Target, a TPM domain-containing protein from Pseudomonadota (possibly a single domain of it): MIALRLLPFLLLAGCGTAGTGPAAEASPTLPKLTGRVVDNADLLPPDKEALLERALLKTEQATRSQFVVVTLPSLNGRKIEEVGLELGRTWKIGRFDIDDGVMLIVAPTERQVRIEVGYGLEGVLRDEEAKAIITDTIIPRIRSGNMPGAILAGSAAIIREINVPGATP

Starting binder, a 64-residue minibinder: MFEIRKVNGKLKLRFKDDNPDFSPEVQEAFVELFQSFLEEEGITSPEEAVELLEEFGFDAKFIQ

Predicted complex (target, then binder):
């Protein structure tokens, strides 16, 4: 037996425009893809950010591979691998059919770094090479307090690896 | 190969023109990146700059 009560007396409240406004800043949000350098953690002085942006553009022009650098103030309890996958899905870095994107992710609060490599670049920037860049180039400079140096040097090392002579038709 | 010169007390980098492994655009990117990186590290010694560039797998030479 379904006891459906009629609510014929529901007067309209004057809250027509007080609906779901912007959510509070309780949840972490991913930054927008505003360029080749998305310095959301403000780790780079403006002149270093501009320099890196130019270098990444020149690399894309030479290799056709899209390289993006992103900084995140905090992972807010998430694993950097999960954030990297979400950024990759949202930003769709690289060419769809080739999957030739690469992303350097730096999270300064957790002191974590990840290099997300598109499937089309795995033969060029292999896991062992990406790990070596993180452990030998990037992390030591983060530990010494040189975050701009870590990002610049890490980016240069990645560019060197993805710029393989004769690898691109 | 990087060539390193000291000009007005500052290190200046160039790529040697006979390196066919990198396009001119990538060579410019390396010069800008490593020049800025040397500044961030506070490196003013040509010998330290050579050592740093060699750590990244580049040949480097100081030119008087």
């Amino acid at each position: 037996m379904i006891a459906l009560r009629l609510l014929p007396f529901l007067l309209l409240a004057g809250c027509g425009t007080a609906g779901t406004g912007p959510a509070a800043e309780a949840s972490p949000t991913l930054p927008k893809l505003t360029g080749r350098v998305v310095d959301n953690a403000d780790l780079l002085p403006p002149d270093k950010e501009a320099l890196l942006e130019r270098a990444l553009l020149k690399t894309e022009q030479a290799t056709r591979s899209q390289f993006v650098v992103v900084t995140l103030p905090s992972l807010n309890g998430r694993k950097i691998e999960e954030v990297g996958l979400e950024l990759g899905r949202t930003w769709k870095i690289g060419r769809f059919d080739i999957d030739d994107g690469v992303m350097l992710i730096v999270a300064p609060t957790e002191r974590q770094v990840r290099i997300e490599v598109g499937y089309g670049l795995e033969g060029v920037l292999r896991d062992e090479e990406a790990k070596a860049i993180i452990t030998d180039t990037i992390i030591p400079r983060i530990r010494s307090g040189n975050m701009p140096g870590a990002i610049l040097a890490g980016s240069a090392a990645i560019i060197r690896e993805i710029n393989v002579p004769g690898a691109t038709p | 190969m990087f060539e390193i010169r000291k000009v007005n007390g500052k290190l200046k980098l160039r790529f040697k023109d006979d390196n066919p492994d990198f396009s001119p655009e990538v060579q410019e990117a390396f010069v800008e990146l490593f020049q800025s990186f040397l500044e961030e590290e506070g490196i003013t010694s040509p010998e330290e700059a050579v050592e740093l560039l060699e750590e990244f797998g580049f040949d480097a030479k100081f030119i008087q």

The site is mostly helical. Target residues L51, A55, G149, A153, A156 and I159 form a nonpolar surface rich in small side chains, bordered by the positively charged K48, R54, K58, R141 and R160. The binder lays helix 1 across it, with A29, F30, L33, F34 and F37 on the nonpolar part and E28, E32, E39 and E40 in salt bridges at the border. Binder F56 in helix 2, and G57 and F58 in the following loop, extend the interface toward target T137 and R160.

Every structure and effect described here rests on a computed model of the interface, not on measurement. Each round is made from and compared with the parent sequence, meaning the best design up to that point.

Round 1 tests F37W/E40M in helix 1, and predicted affinity decreases. In the parent sequence, F37 rests against target R141, G149 and A153, while binder E40 touches target P148 and forms a salt bridge with K48. The variant cannot be placed reliably on the target, so its contacts are unknown. Extra bulk and a lost charge pair are both plausible causes, which this round cannot separate.

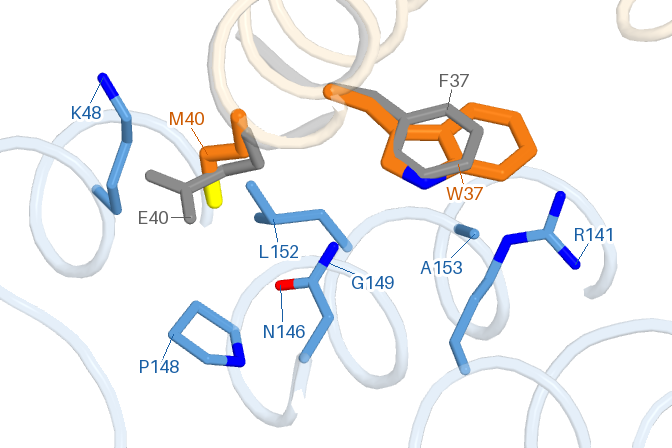
F37W/E40M near target K48, R141, P148, G149 and A153, with old side chains in gray, new ones in orange and target residues in blue. Dashes in these pictures mark polar contacts in a single prediction; the text follows the consensus of the predictions, so the two can differ.

Round 2 makes F58Q in the loop after helix 2, and computed binding stays about level. The phenylalanine lies against target R160, whereas the glutamine only grazes it. This suggests that the ring contributes little, but with no gain the mutation is not kept.

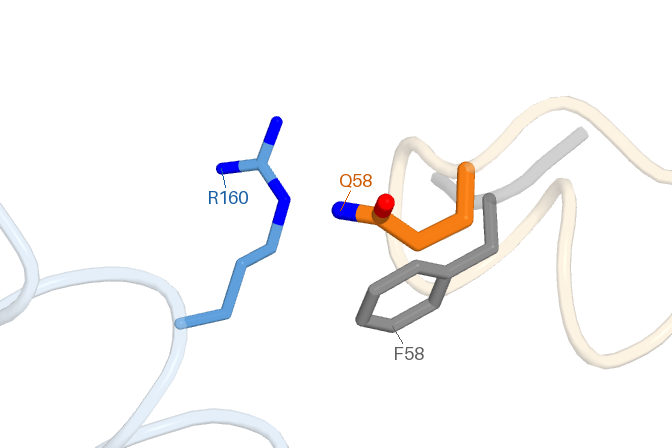
F58Q beside target R160.

In round 3, F37W alone is predicted to be harmful. Again there is no trustworthy placement of the binder. Tryptophan is thus enough to cause a decrease without E40M, whose own effect remains unknown. Target G149 and A153 present a surface close to the helix backbone, which probably has little room to yield to a larger ring.

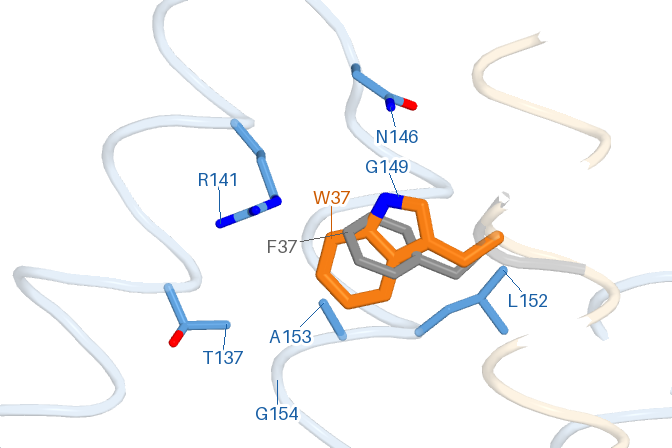
F37W, laid onto the pose of the parent sequence, among target R141, G149, L152 and A153.

With A29E in helix 1, computed binding goes down in round 4. The glutamate keeps the alanine's contacts with target A55 and K58 and adds a salt bridge to R54. However, binder E28 loses its salt bridge to target K58, and binder V26 leaves target N163. The new charge pair may not repay the disturbance of fitting a longer side chain here.

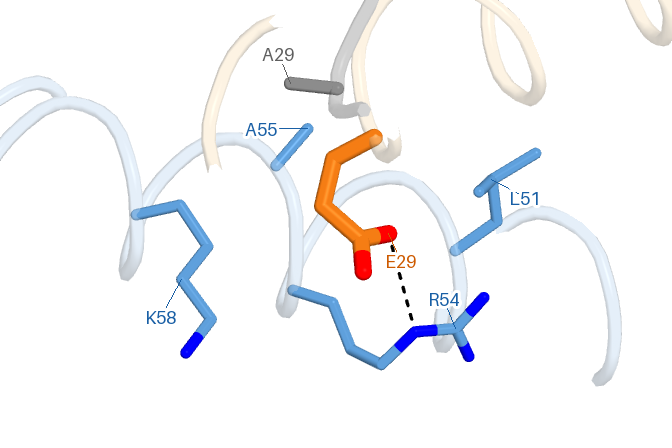
A29E with target L51, R54, A55 and K58.

Round 5 tests E25L in helix 1, and predicted affinity increases. The glutamate touches target K58 without forming a salt bridge, while the leucine keeps that contact and also reaches Q61 and A62. A nonpolar side chain seems better suited to the alanine methyl group and the hydrocarbon parts of lysine and glutamine. The gain comes even though binder F30 loses contact with target I159 and R160. E25L enters the parent sequence.

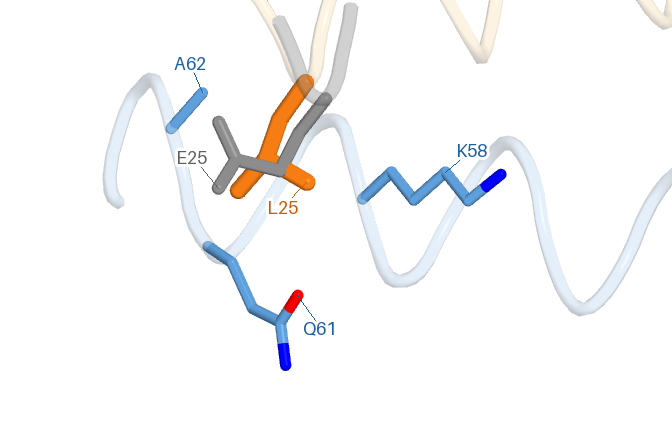
E25L with target K58, Q61 and A62.

A29I, in round 6, is expected to hurt. In the current parent sequence A29 touches only target A55, and isoleucine adds K58, T59 and I159. One turn along the helix, though, binder L33 loses target L52 and S155. Both a charged and a nonpolar replacement for A29 fare worse, so its small size may be what lets the helix sit well.

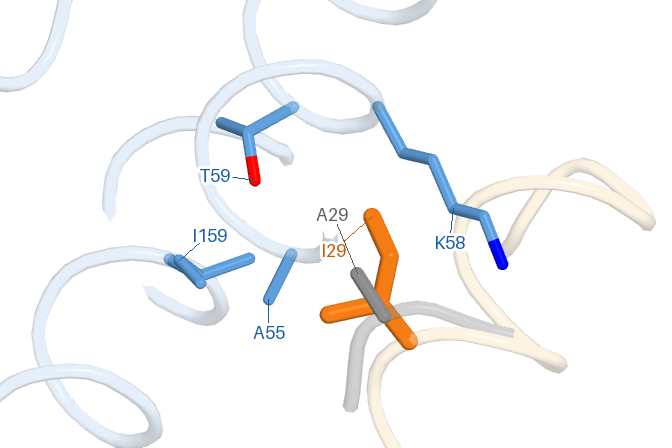
A29I with target A55, K58, T59 and I159.

Round 7 places F56E in helix 2, and computed binding goes down. The phenylalanine covers target T137, A153, A156 and A157, and its backbone forms a hydrogen bond with R160. The glutamate trades all of this for a salt bridge to target R141, apparently a poor substitute for covering the alanine-rich patch.

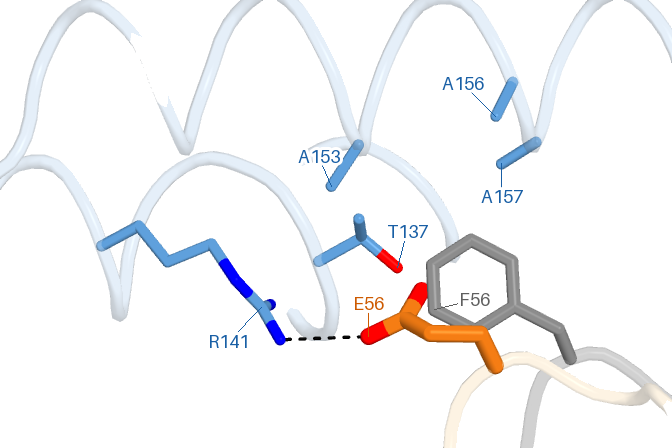
F56E with target T137, R141, A153, A156 and A157.

In round 8, L33I in helix 1 is predicted to be harmless, though it brings no gain. Leucine contacts target L51, L52, A55, S155 and A156. Isoleucine keeps only the alanines from that set and picks up target L152. The position appears to accept either aliphatic shape, and the parent sequence retains L33.

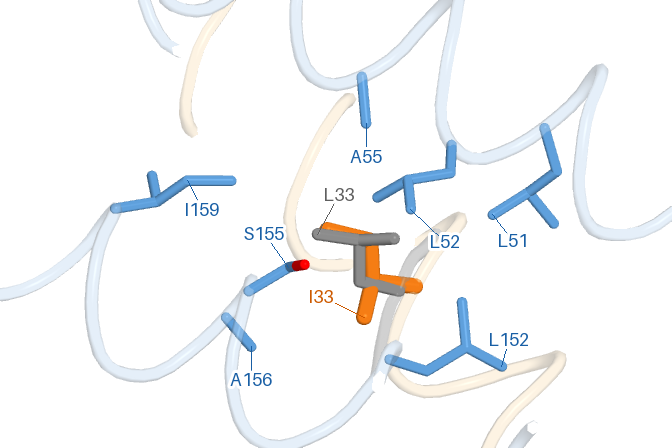
L33I among target L51, L52, A55, L152, S155 and A156.

Round 9 makes E41V in helix 1, and predicted affinity decreases. The glutamate forms a hydrogen bond with N146 in a target loop, and the valine hardly reaches that residue. A short side chain with no polar group is probably a poor match for this edge of the site.

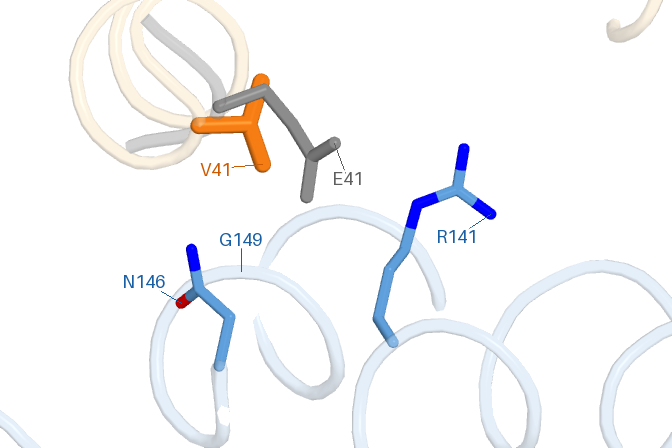
E41V near target R141, N146 and G149.

The pair E39L/F56L, in round 10, is expected to hurt. In helix 1, E39 gives up its salt bridge to target K48, and the leucine finds no lasting partner. In helix 2, L56 retains only target A153 from the broad patch under the phenylalanine, and the backbone hydrogen bond to target R160 is lost. The shrunken contact echoes round 7, but either mutation could account for the decrease.

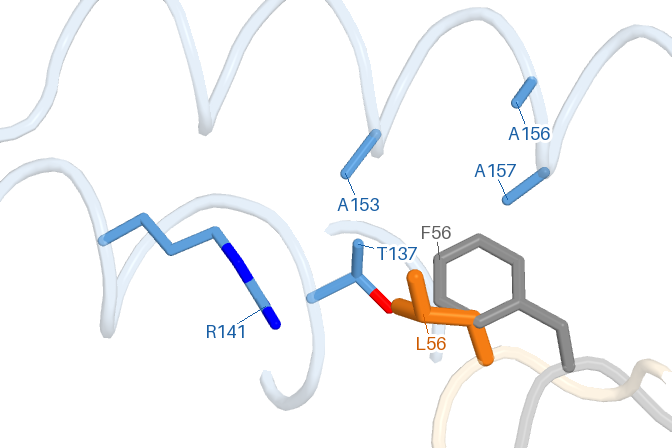
F56L with target T137, R141, A153, A156 and A157.

Round 11 combines D21K/S36A, and computed binding goes up. In helix 1, S36 forms a hydrogen bond with target K48 and touches L51, while alanine lies against both, which may suit their hydrocarbon portions. In the loop before that helix, binder D21 touches target P165 and makes a backbone hydrogen bond to N163. The lysine sits close to the similarly charged target R160, which does not explain a gain. Elsewhere, binder F30 regains target I159 and R160, and binder F34 regains target A156. Neither mutation can be credited alone, and both enter the parent sequence.

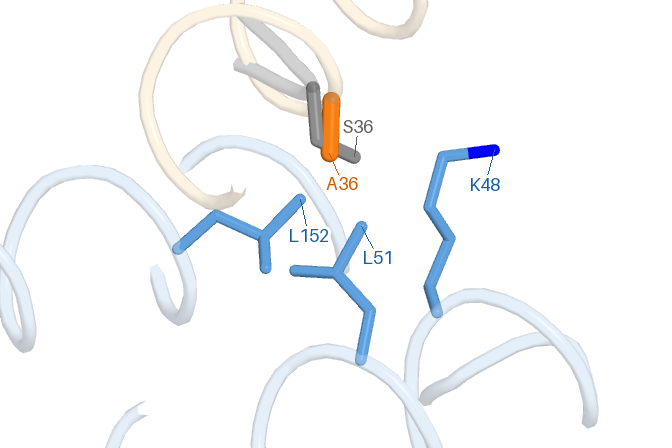
S36A with target K48, L51 and L152.

With V26M/A36I in round 12, predicted affinity decreases sharply. Both helix 1 side chains reach more of the target: M26 adds target T59 and A62 to N163, and I36 adds target L152 to K48 and L51. Meanwhile, binder E32 and L33 lose target L51 and L52 respectively, and binder E40 loses a backbone hydrogen bond to target N146. The added bulk may shift the helix, although each mutation's share is unknown. More contacts do not guarantee better predicted binding.

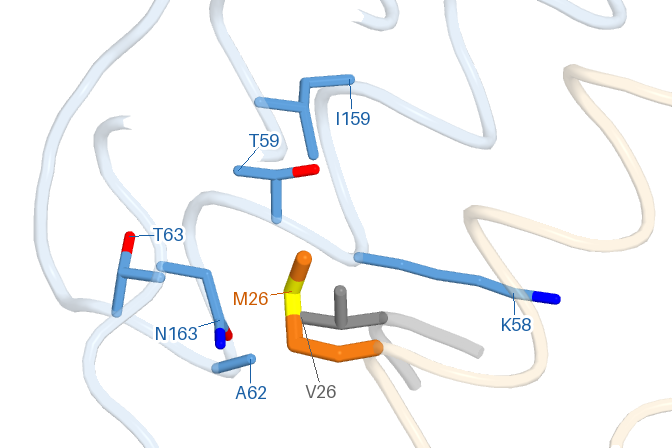
V26M with target K58, T59, A62 and N163.

E41R, in round 13, is predicted to be very harmful. In the current parent sequence, E41 forms a salt bridge with target R141 as well as the hydrogen bond with N146. Arginine loses both and puts a positive charge beside target R141, and binder E40 also loses its salt bridge to target K48. Turning attraction into repulsion is a likely contributor.

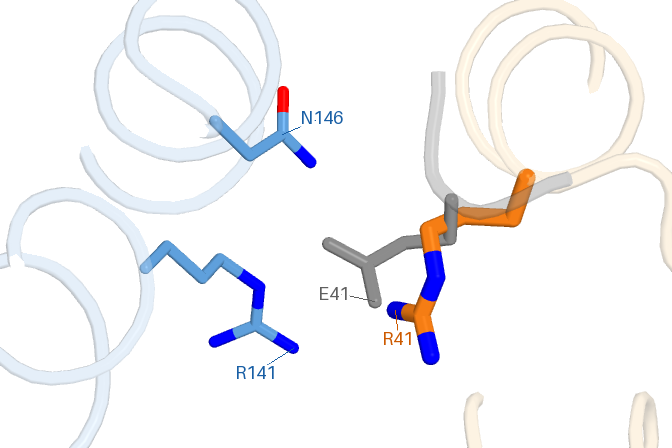
E41R with target R141 and N146.

Round 14 tests V7I in strand 1, and predicted affinity is essentially unchanged. Neither side chain makes a persistent contact with the target, consistent with a conservative change away from the interface. The parent sequence keeps V7.

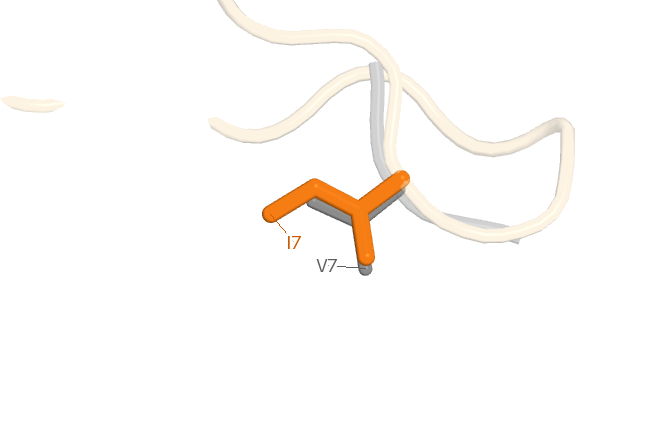
V7I, with no target residue close enough to be drawn.

In round 15, E41Q sends computed binding down steeply. Glutamine is about the size of glutamate and keeps the hydrogen bond to target N146, but it cannot form the salt bridge to R141. Taken with the valine and arginine variants, this points to negative charge as the important feature of binder position 41.

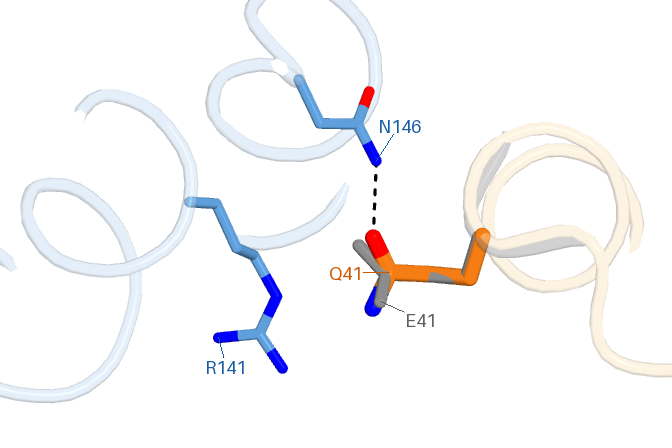
E41Q with target R141 and N146.

F37L, in round 16, is expected to help. Leucine keeps the contacts with target G149 and A153 and drops the ring's contact with R141. Binder E41 loses its hydrogen bond to target N146 but remains paired with R141. Since tryptophan fares worse and leucine better, this spot seems to prefer a more compact nonpolar side chain. F37L enters the parent sequence.

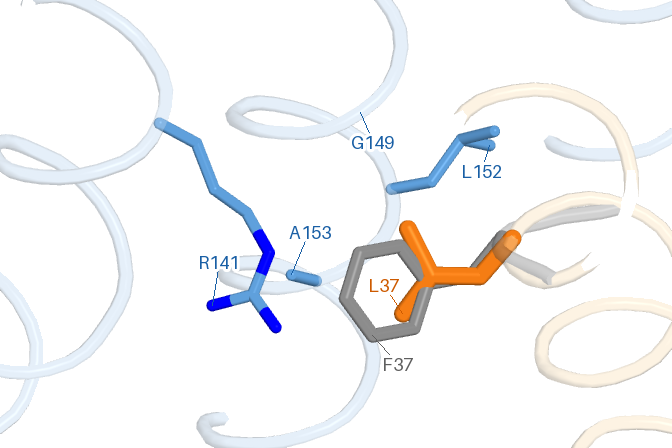
F37L with target R141, G149, L152 and A153.

Round 17 makes F22Y in the loop before helix 1, and computed binding holds about steady. Either ring rests on target N163, and the added hydroxyl finds no hydrogen-bond partner on the target. Binder K21 moves away from target R160, while binder G57 loses its backbone hydrogen bond to that residue, changes that may offset each other. The mutation is not kept.

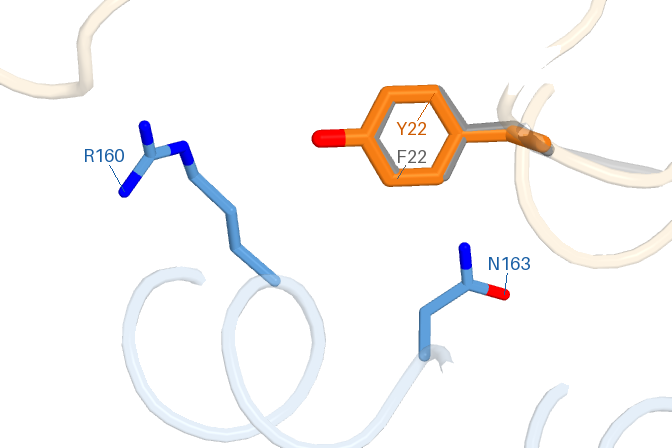
F22Y with target R160 and N163.

The best design overall comes from round 16 and carries D21K/E25L/S36A/F37L. Its interface is modelled with confidence, and its predicted binding is far better than that of the starting binder.

Final binder: MFEIRKVNGKLKLRFKDDNPKFSPLVQEAFVELFQALLEEEGITSPEEAVELLEEFGFDAKFIQ

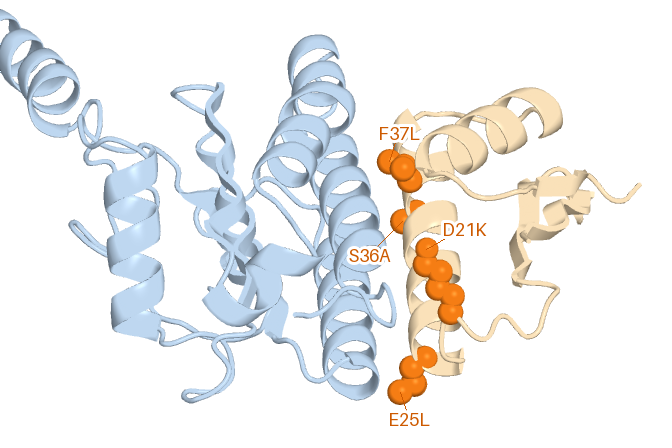
The whole final complex, with the target in pale blue, the binder in pale orange and the side chains of D21K/E25L/S36A/F37L as orange spheres.

Against this target, the predictions favor a closely fitting helix with nonpolar side chains in the middle and acidic ones toward the basic border. Binder position 41 needs a negative charge facing target R141, and a hydrogen bond to target N146 does not appear to replace it. Binder position 56 does best with phenylalanine spread over target T137, A153 and A157. Leucine is favored at binder position 25, against target K58 and Q61, and at position 37, against target G149 and A153. Position 33 accepts leucine or isoleucine, and position 29 does best as alanine. Binder K21 and A36 are favored as a pair. Binder E28, E32, E39 and E40 keep salt bridges with target K48, R54 or K58, although their individual value is untested, and positions 7, 22 and 58 tolerate the changes tried.

The predictions argue against neutralizing or reversing the charge at binder position 41, enlarging position 29, or placing tryptophan at 37 or glutamate at 56. They also disfavor enlarging 26 and 36 together, and putting leucine at both 39 and 56.